The target is an integrase from Pseudomonas.

Target sequence: MALVGRRDGRNFDYGRQLSYAGPQALKDMFGGGHYGTVRAHCDRWLVFVKWCRSEEGPGVNDTRKIERQVLTNYVAHLRCLVERGGLAISTAQNRLSSVNRTIAVLPQPQLLADL

Starting minibinder sequence: MTRDERRFYRLARRIVRQLPPSDQRLARELASSSSPDEDGLFDIYNAIIFVVMYRGLPRAWPKRSDLDELRRIFVDALRRRRRRRRRRRARRRA

All structures and binding effects here are model predictions, and experiments might show something different.

Can the binder edits Asn46→Tyr and Leu78→Met together be regarded as beneficial for engaging the target?

Prediction: No, they are highly detrimental compared with the starting design, which remains the reference. In binder helix 3, Asn46 hydrogen-bonds to the target's Ser97 and Asn100, while Leu78 in helix 4 only grazes target Met29, Arg101 and Ala104. The variant cannot be placed reliably on the target. A bulky tyrosine may not fit the polar site that suits asparagine, though either edit could be responsible.

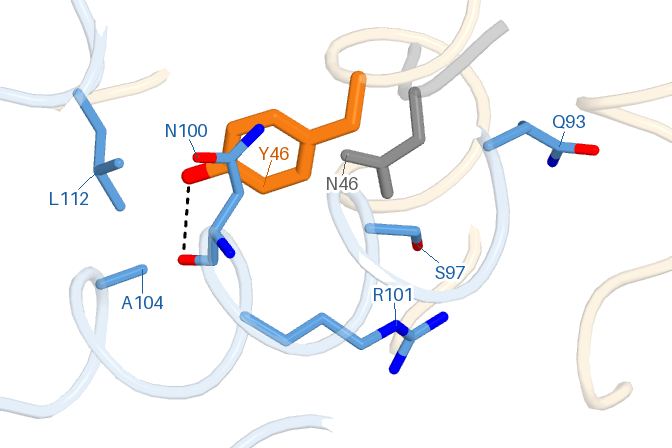
Asn46→Tyr near target Ser97 and Asn100, with the old side chain gray, the new one orange and target residues blue. The close-ups each come from a single predicted structure, whose polar contacts are dashed; the description keeps to bonds found in a majority of the models.

Does Tyr54→Asp disrupt the binder's association with the target?

Prediction: Yes, modelled association is severely disrupted. Tyr54, in helix 3, rests against target Arg79 and Ile89 and makes a backbone hydrogen bond to that arginine. With aspartate, no dependable bound arrangement emerges. A negative charge might seem suited to a nearby arginine, but it probably cannot replace the broad packing surface of the ring.

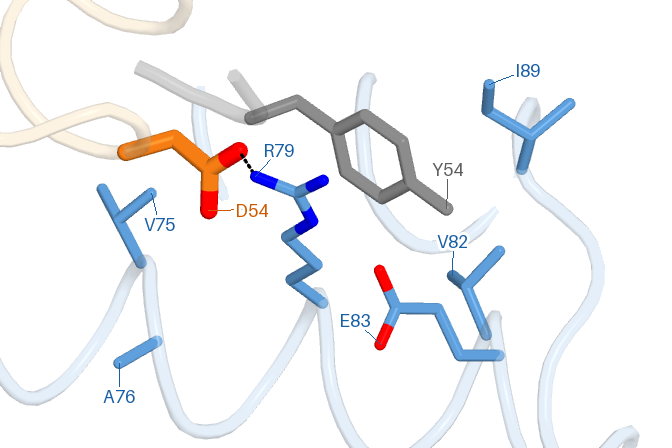
Tyr54→Asp with target Arg79, Val82 and Ile89.

Would swapping the reference for the variant with Asp37→Met and Arg64→Ala improve our hit?

Prediction: No, a major setback is expected. The binder's loop residue Asp37 hydrogen-bonds to target Thr37. Its Arg64, in helix 4, forms a salt bridge with target Asp114 but lies near the like charge of target Arg68. The variant's binding geometry is uncertain. Losing the polar pairings may outweigh any relief from repulsion, although the edits cannot be judged separately.

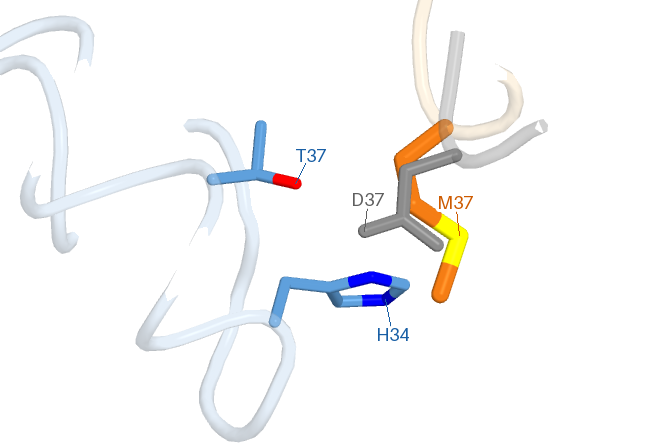
Asp37→Met with target His34 and Thr37.

What is the effect of Phe42→Ala on binding?

Prediction: Positive, by a large computed margin, and this variant becomes the reference. Phe42 in helix 3 lies against target Arg101, which alanine hardly reaches. Binder Asp39 now forms a salt bridge with that arginine, and binder Phe74 settles against target Asn100 and Ala104. Meanwhile, binder Asp37 and Glu38 lose their hydrogen bonds to target Thr37 and His41. The ring plausibly crowds the arginine, so removing it lets the surrounding surfaces fit better.

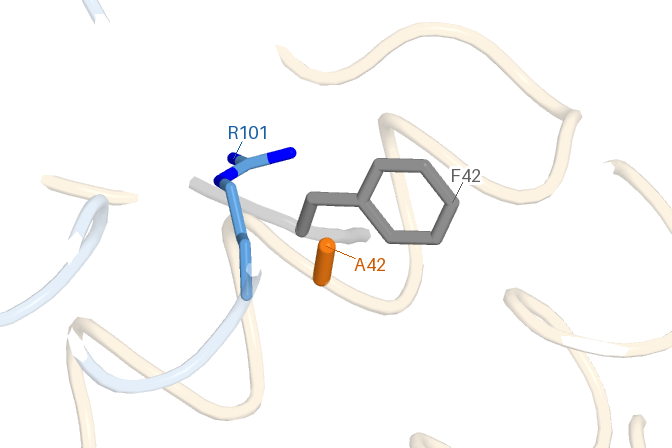
Phe42→Ala beside target Arg101.

Could you tell me whether the Arg55→Tyr variant loses or gains affinity relative to the reference?

Prediction: Neither gain nor loss is predicted, and the edit is not kept. Arg55 in helix 3 only brushes target Arg79, and tyrosine just as lightly brushes target Ile89, which suggests a peripheral position. Elsewhere, binder Leu30 parts from target Gln93 and binder Asp39 from target Arg101, at no evident cost.

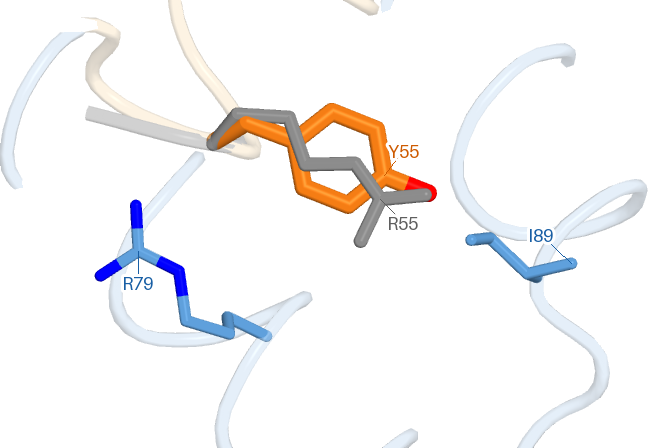
Arg55→Tyr with target Arg79 and Ile89.

Can Ala42→Leu be regarded as beneficial for engaging the target?

Prediction: No, it is strongly detrimental in the model. Alanine makes only glancing contact with target Arg101, and the leucine variant finds no convincing way to dock. Like phenylalanine, leucine probably puts too much hydrophobic bulk beside this charged residue.

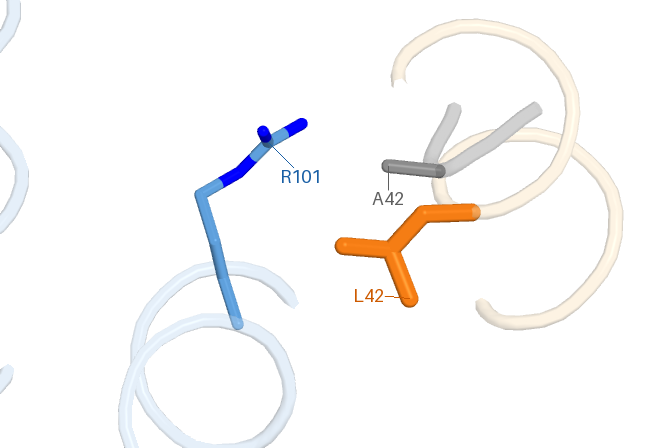
Ala42→Leu beside target Arg101.

Does Ala47→Pro disrupt association with the target?

Prediction: Yes, predicted association suffers greatly. Both residues scarcely meet target Gln93, so the damage seems indirect. Binder Asp43 loses its salt bridge to target Arg101, and target Asn100 loses both the hydrogen bond from binder Asn46 and the packing of binder Phe74. Proline lacks the backbone amide hydrogen that a helix relies on, and it likely distorts helix 3.

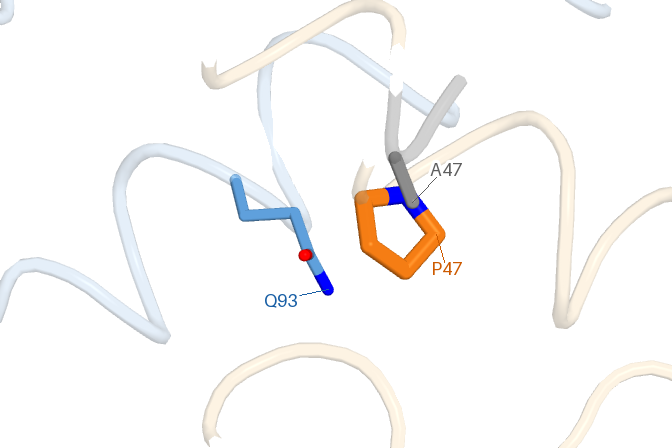
Ala47→Pro beside target Gln93.

Would replacing the reference with the variant carrying Asp39→Trp and Arg71→Ile improve our hit?

Prediction: No, it is a large computed setback. The binder's loop residue Asp39 pairs with target Arg101, while Arg71 in helix 4 skims target Leu112 and Ala113. The variant yields no trustworthy complex, so its new contacts are unknown. Both edits trade charge for hydrophobic bulk, and either or both may be at fault.

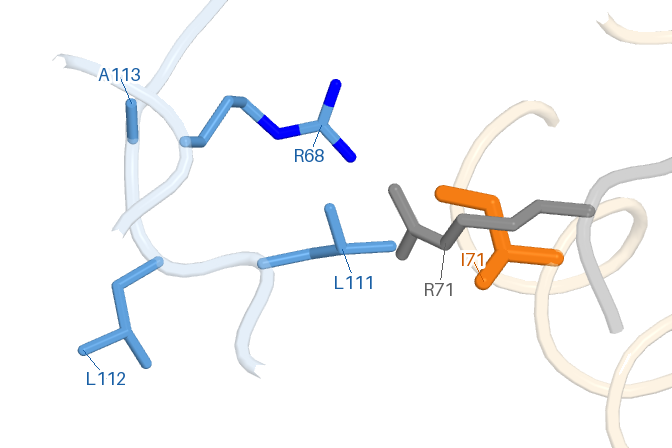
Arg71→Ile with target Arg68, Leu112 and Ala113.

How does Arg82→Met affect binding?

Prediction: Neutral in the model, so arginine stays. Arg82 in helix 4 lies against target Phe12, Asp28, Met29 and Val105 and hydrogen-bonds to the backbone of the last. Methionine keeps the packing except at Phe12, but cannot make that bond. Binder Asp37 gains hydrogen bonds to target His34 and Thr37, while binder Asp39 and Arg81 release target Arg101 and Met29, respectively. A long, flexible side chain may suffice here, or the gains and losses may cancel.

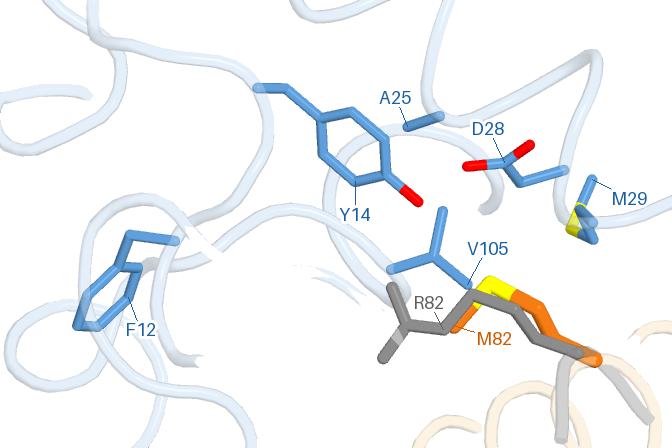
Arg82→Met with target Phe12, Asp28, Met29 and Val105.

Does the variant with Ile49→Leu and Val52→Tyr lose or gain affinity relative to the reference?

Prediction: It loses a great deal of predicted affinity. Both edits are in helix 3. Leucine, like Ile49, only grazes target Asn100, whereas tyrosine gives up Val52's packing against target Leu115 and finds no stable partner. Binder Phe74 and Leu78 lose packing around target Asn100 and Arg101, which seems to outweigh new backbone hydrogen bonds from binder Asp39 and Met53 to target Arg101 and Arg79. Tyrosine is the bigger change, but its effect is not isolated.

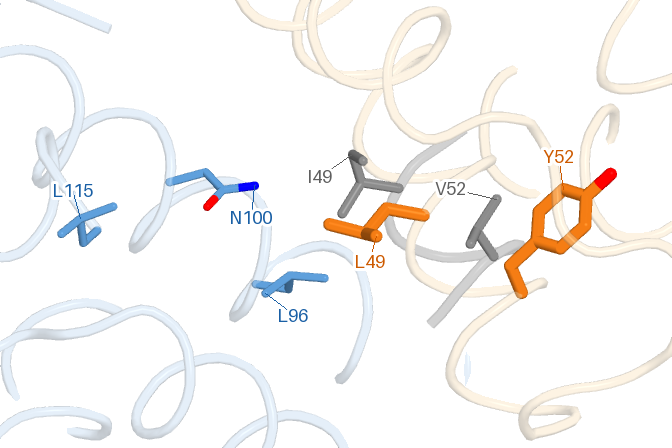
Ile49→Leu and Val52→Tyr with target Leu96, Asn100 and Leu115.

Can Val75→Trp be considered beneficial for target engagement?

Prediction: No, it is expected to be very detrimental. Val75 in helix 4 sits against target Ala104, and with tryptophan the binder has no well-defined placement. Packing against an alanine usually brings helices close together, probably leaving too little room for an indole ring.

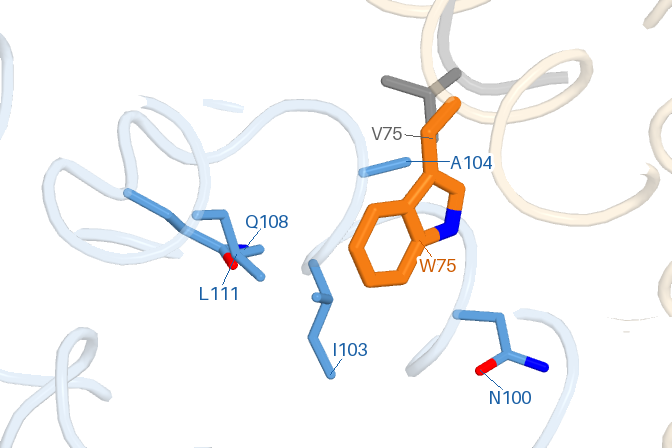
Val75→Trp with target Ile103, Ala104 and Gln108.

Does Asp43→Asn disrupt the binder's association with the target?

Prediction: No, modelled association is essentially unaffected, and the reference stands. At this helix 3 position, a salt bridge to target Arg101 becomes a hydrogen bond. Binder Asp39 also loses its bridge to that arginine, but binder Glu38 gains one, which may compensate. Binder Asp37 and Glu38 regain hydrogen bonds to target Thr37 and His41, while binder Arg81 leaves target Met29.

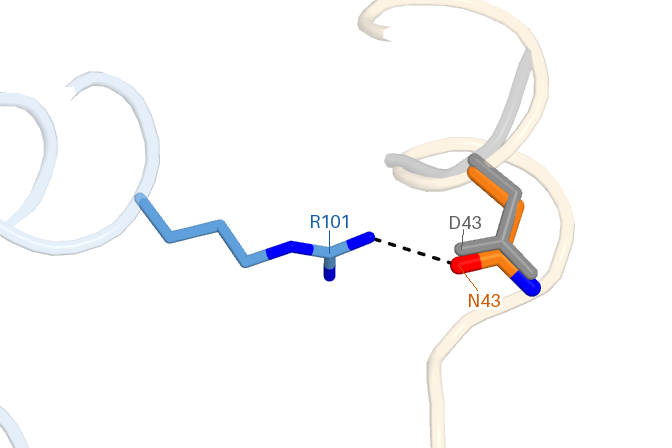
Asp43→Asn beside target Arg101.

Would swapping the reference for the Met53→Leu variant improve our hit?

Prediction: No, it is computed to be a lateral change and is not carried forward. Both side chains reach from helix 3 to rest on target Val75. This hydrophobic patch appears to accept either of these similarly sized nonpolar residues.

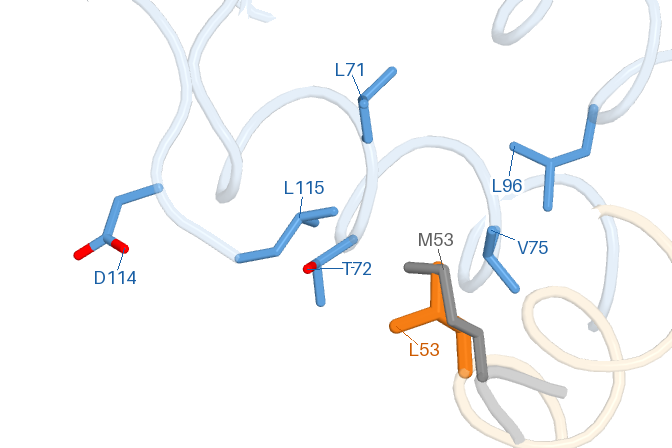
Met53→Leu with target Leu71, Val75 and Leu96.

What is the combined effect of Ala42→Thr and Arg89→Gly on binding?

Prediction: Negative, by a wide predicted margin. Threonine adds a hydrogen bond to target Arg101, but binder Asp39 and Asp43 lose their salt bridges to it, and binder Phe74 leaves target Asn100. In helix 4, glycine removes Arg89's salt bridge to target Asp28. Renewed binder loop contacts with target Thr37 and His41 do not make up the difference. Crowding at position 42 is plausible, though the glycine could also account for the loss.

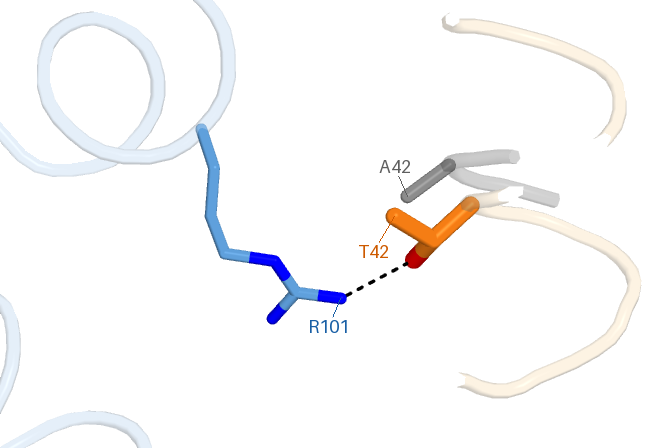
Ala42→Thr beside target Arg101.

Could you tell me whether the variant with Asp39→Leu and Arg85→Asn loses or gains affinity?

Prediction: It gains predicted affinity and becomes the reference. In the loop, leucine gives up Asp39's salt bridge to target Arg101 and makes no lasting contact. In helix 4, Arg85 lies against target Phe30 and Gly31; asparagine keeps the Gly31 contact and hydrogen-bonds to the backbone of target Met29. Binder Arg82 leaves target Phe12, and binder Asp37 gains bonds to target His34 and Thr37, as it also does in the neutral Arg82→Met variant. A short amide may suit the target's exposed backbone, but neither edit can be credited alone.

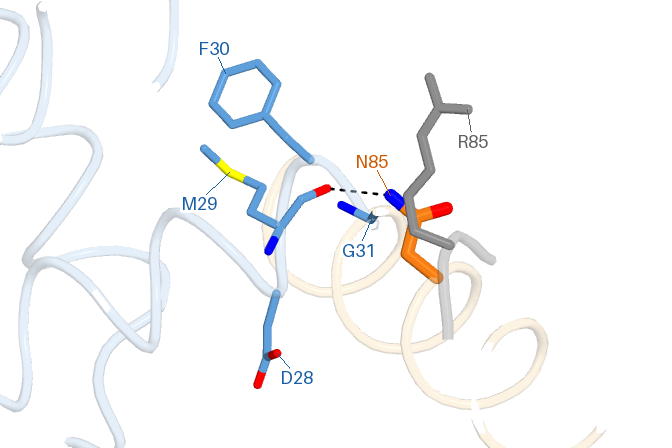
Arg85→Asn with target Met29, Phe30 and Gly31.

Can Met53→Leu be regarded as beneficial when made in this new reference?

Prediction: No, it is inconsequential in the model, and methionine stays. Leucine preserves the contact with target Val75 and adds a backbone hydrogen bond to target Arg79, while binder Arg71 loses its packing against target Ala113. The same outcome in both backgrounds suggests that the two residues are interchangeable here.

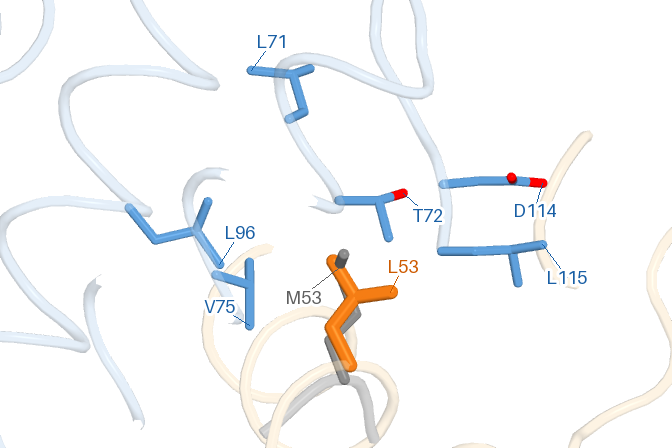
Met53→Leu with target Thr72, Val75 and Leu115.

Does Ala42→Gln disrupt association with the target?

Prediction: Yes, computed association is badly disrupted. Glutamine hydrogen-bonds to target Arg101, which alanine only brushes, and binder Asn46 and Arg86 gain hydrogen bonds to target Ser97 and Tyr14. However, binder Phe74 and Arg71 lose their packing against target Ala104 and Ala113. The longer side chain may wedge the surfaces apart, costing more than the new bonds return.

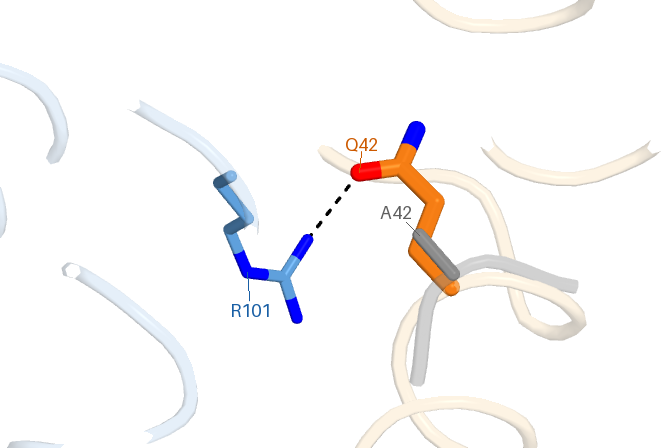
Ala42→Gln beside target Arg101.

The best design overall carries Phe42→Ala, Asp39→Leu and Arg85→Asn. It is predicted to bind far better than the starting design, and its interface is modelled with confidence.

Final sequence: MTRDERRFYRLARRIVRQLPPSDQRLARELASSSSPDELGLADIYNAIIFVVMYRGLPRAWPKRSDLDELRRIFVDALRRRRRRNRRRRARRRA

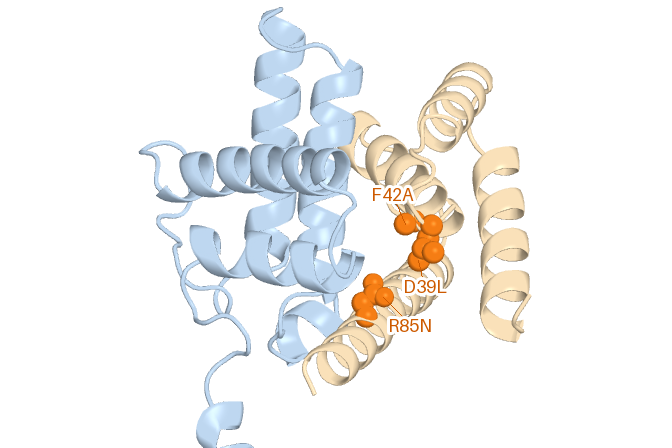
The final complex, with the target pale blue, the binder pale orange and the changed side chains Leu39, Ala42 and Asn85 as orange spheres.

Above all, the predictions favor a small side chain at binder position 42, next to target Arg101. Alanine far outperforms phenylalanine, leucine and glutamine, and threonine fares poorly in a paired edit. That arginine seems best served by the surrounding binder residues: acidic Glu38 and Asp43 (where asparagine is tolerated), and nonpolar Phe74 and Leu78.

Along binder helix 3, the favored design offers the amide of Asn46 to target Ser97 and Asn100, the ring of Phe50 to target Ile89, Ala92, Gln93 and Leu96, methionine or leucine at 53 to target Val75, and the ring of Tyr54 to target Arg79, Val82 and Ile89. Along helix 4, it keeps compact Val75 against target Ala104, while binder Arg71, Arg79, Arg82 and Asn85 donate hydrogen bonds to the target's backbone. Methionine can stand in at 82, and the benefit of Asn85 is seen only together with Leu39.

The predictions argue against bulk at binder positions 42 and 75, proline within helix 3 and aspartate at 54. Paired edits also cast doubt on tyrosine at 46 or 52. An added hydrogen bond appears to be a poor trade when it loosens the packing around target Asn100, Arg101 and Ala104.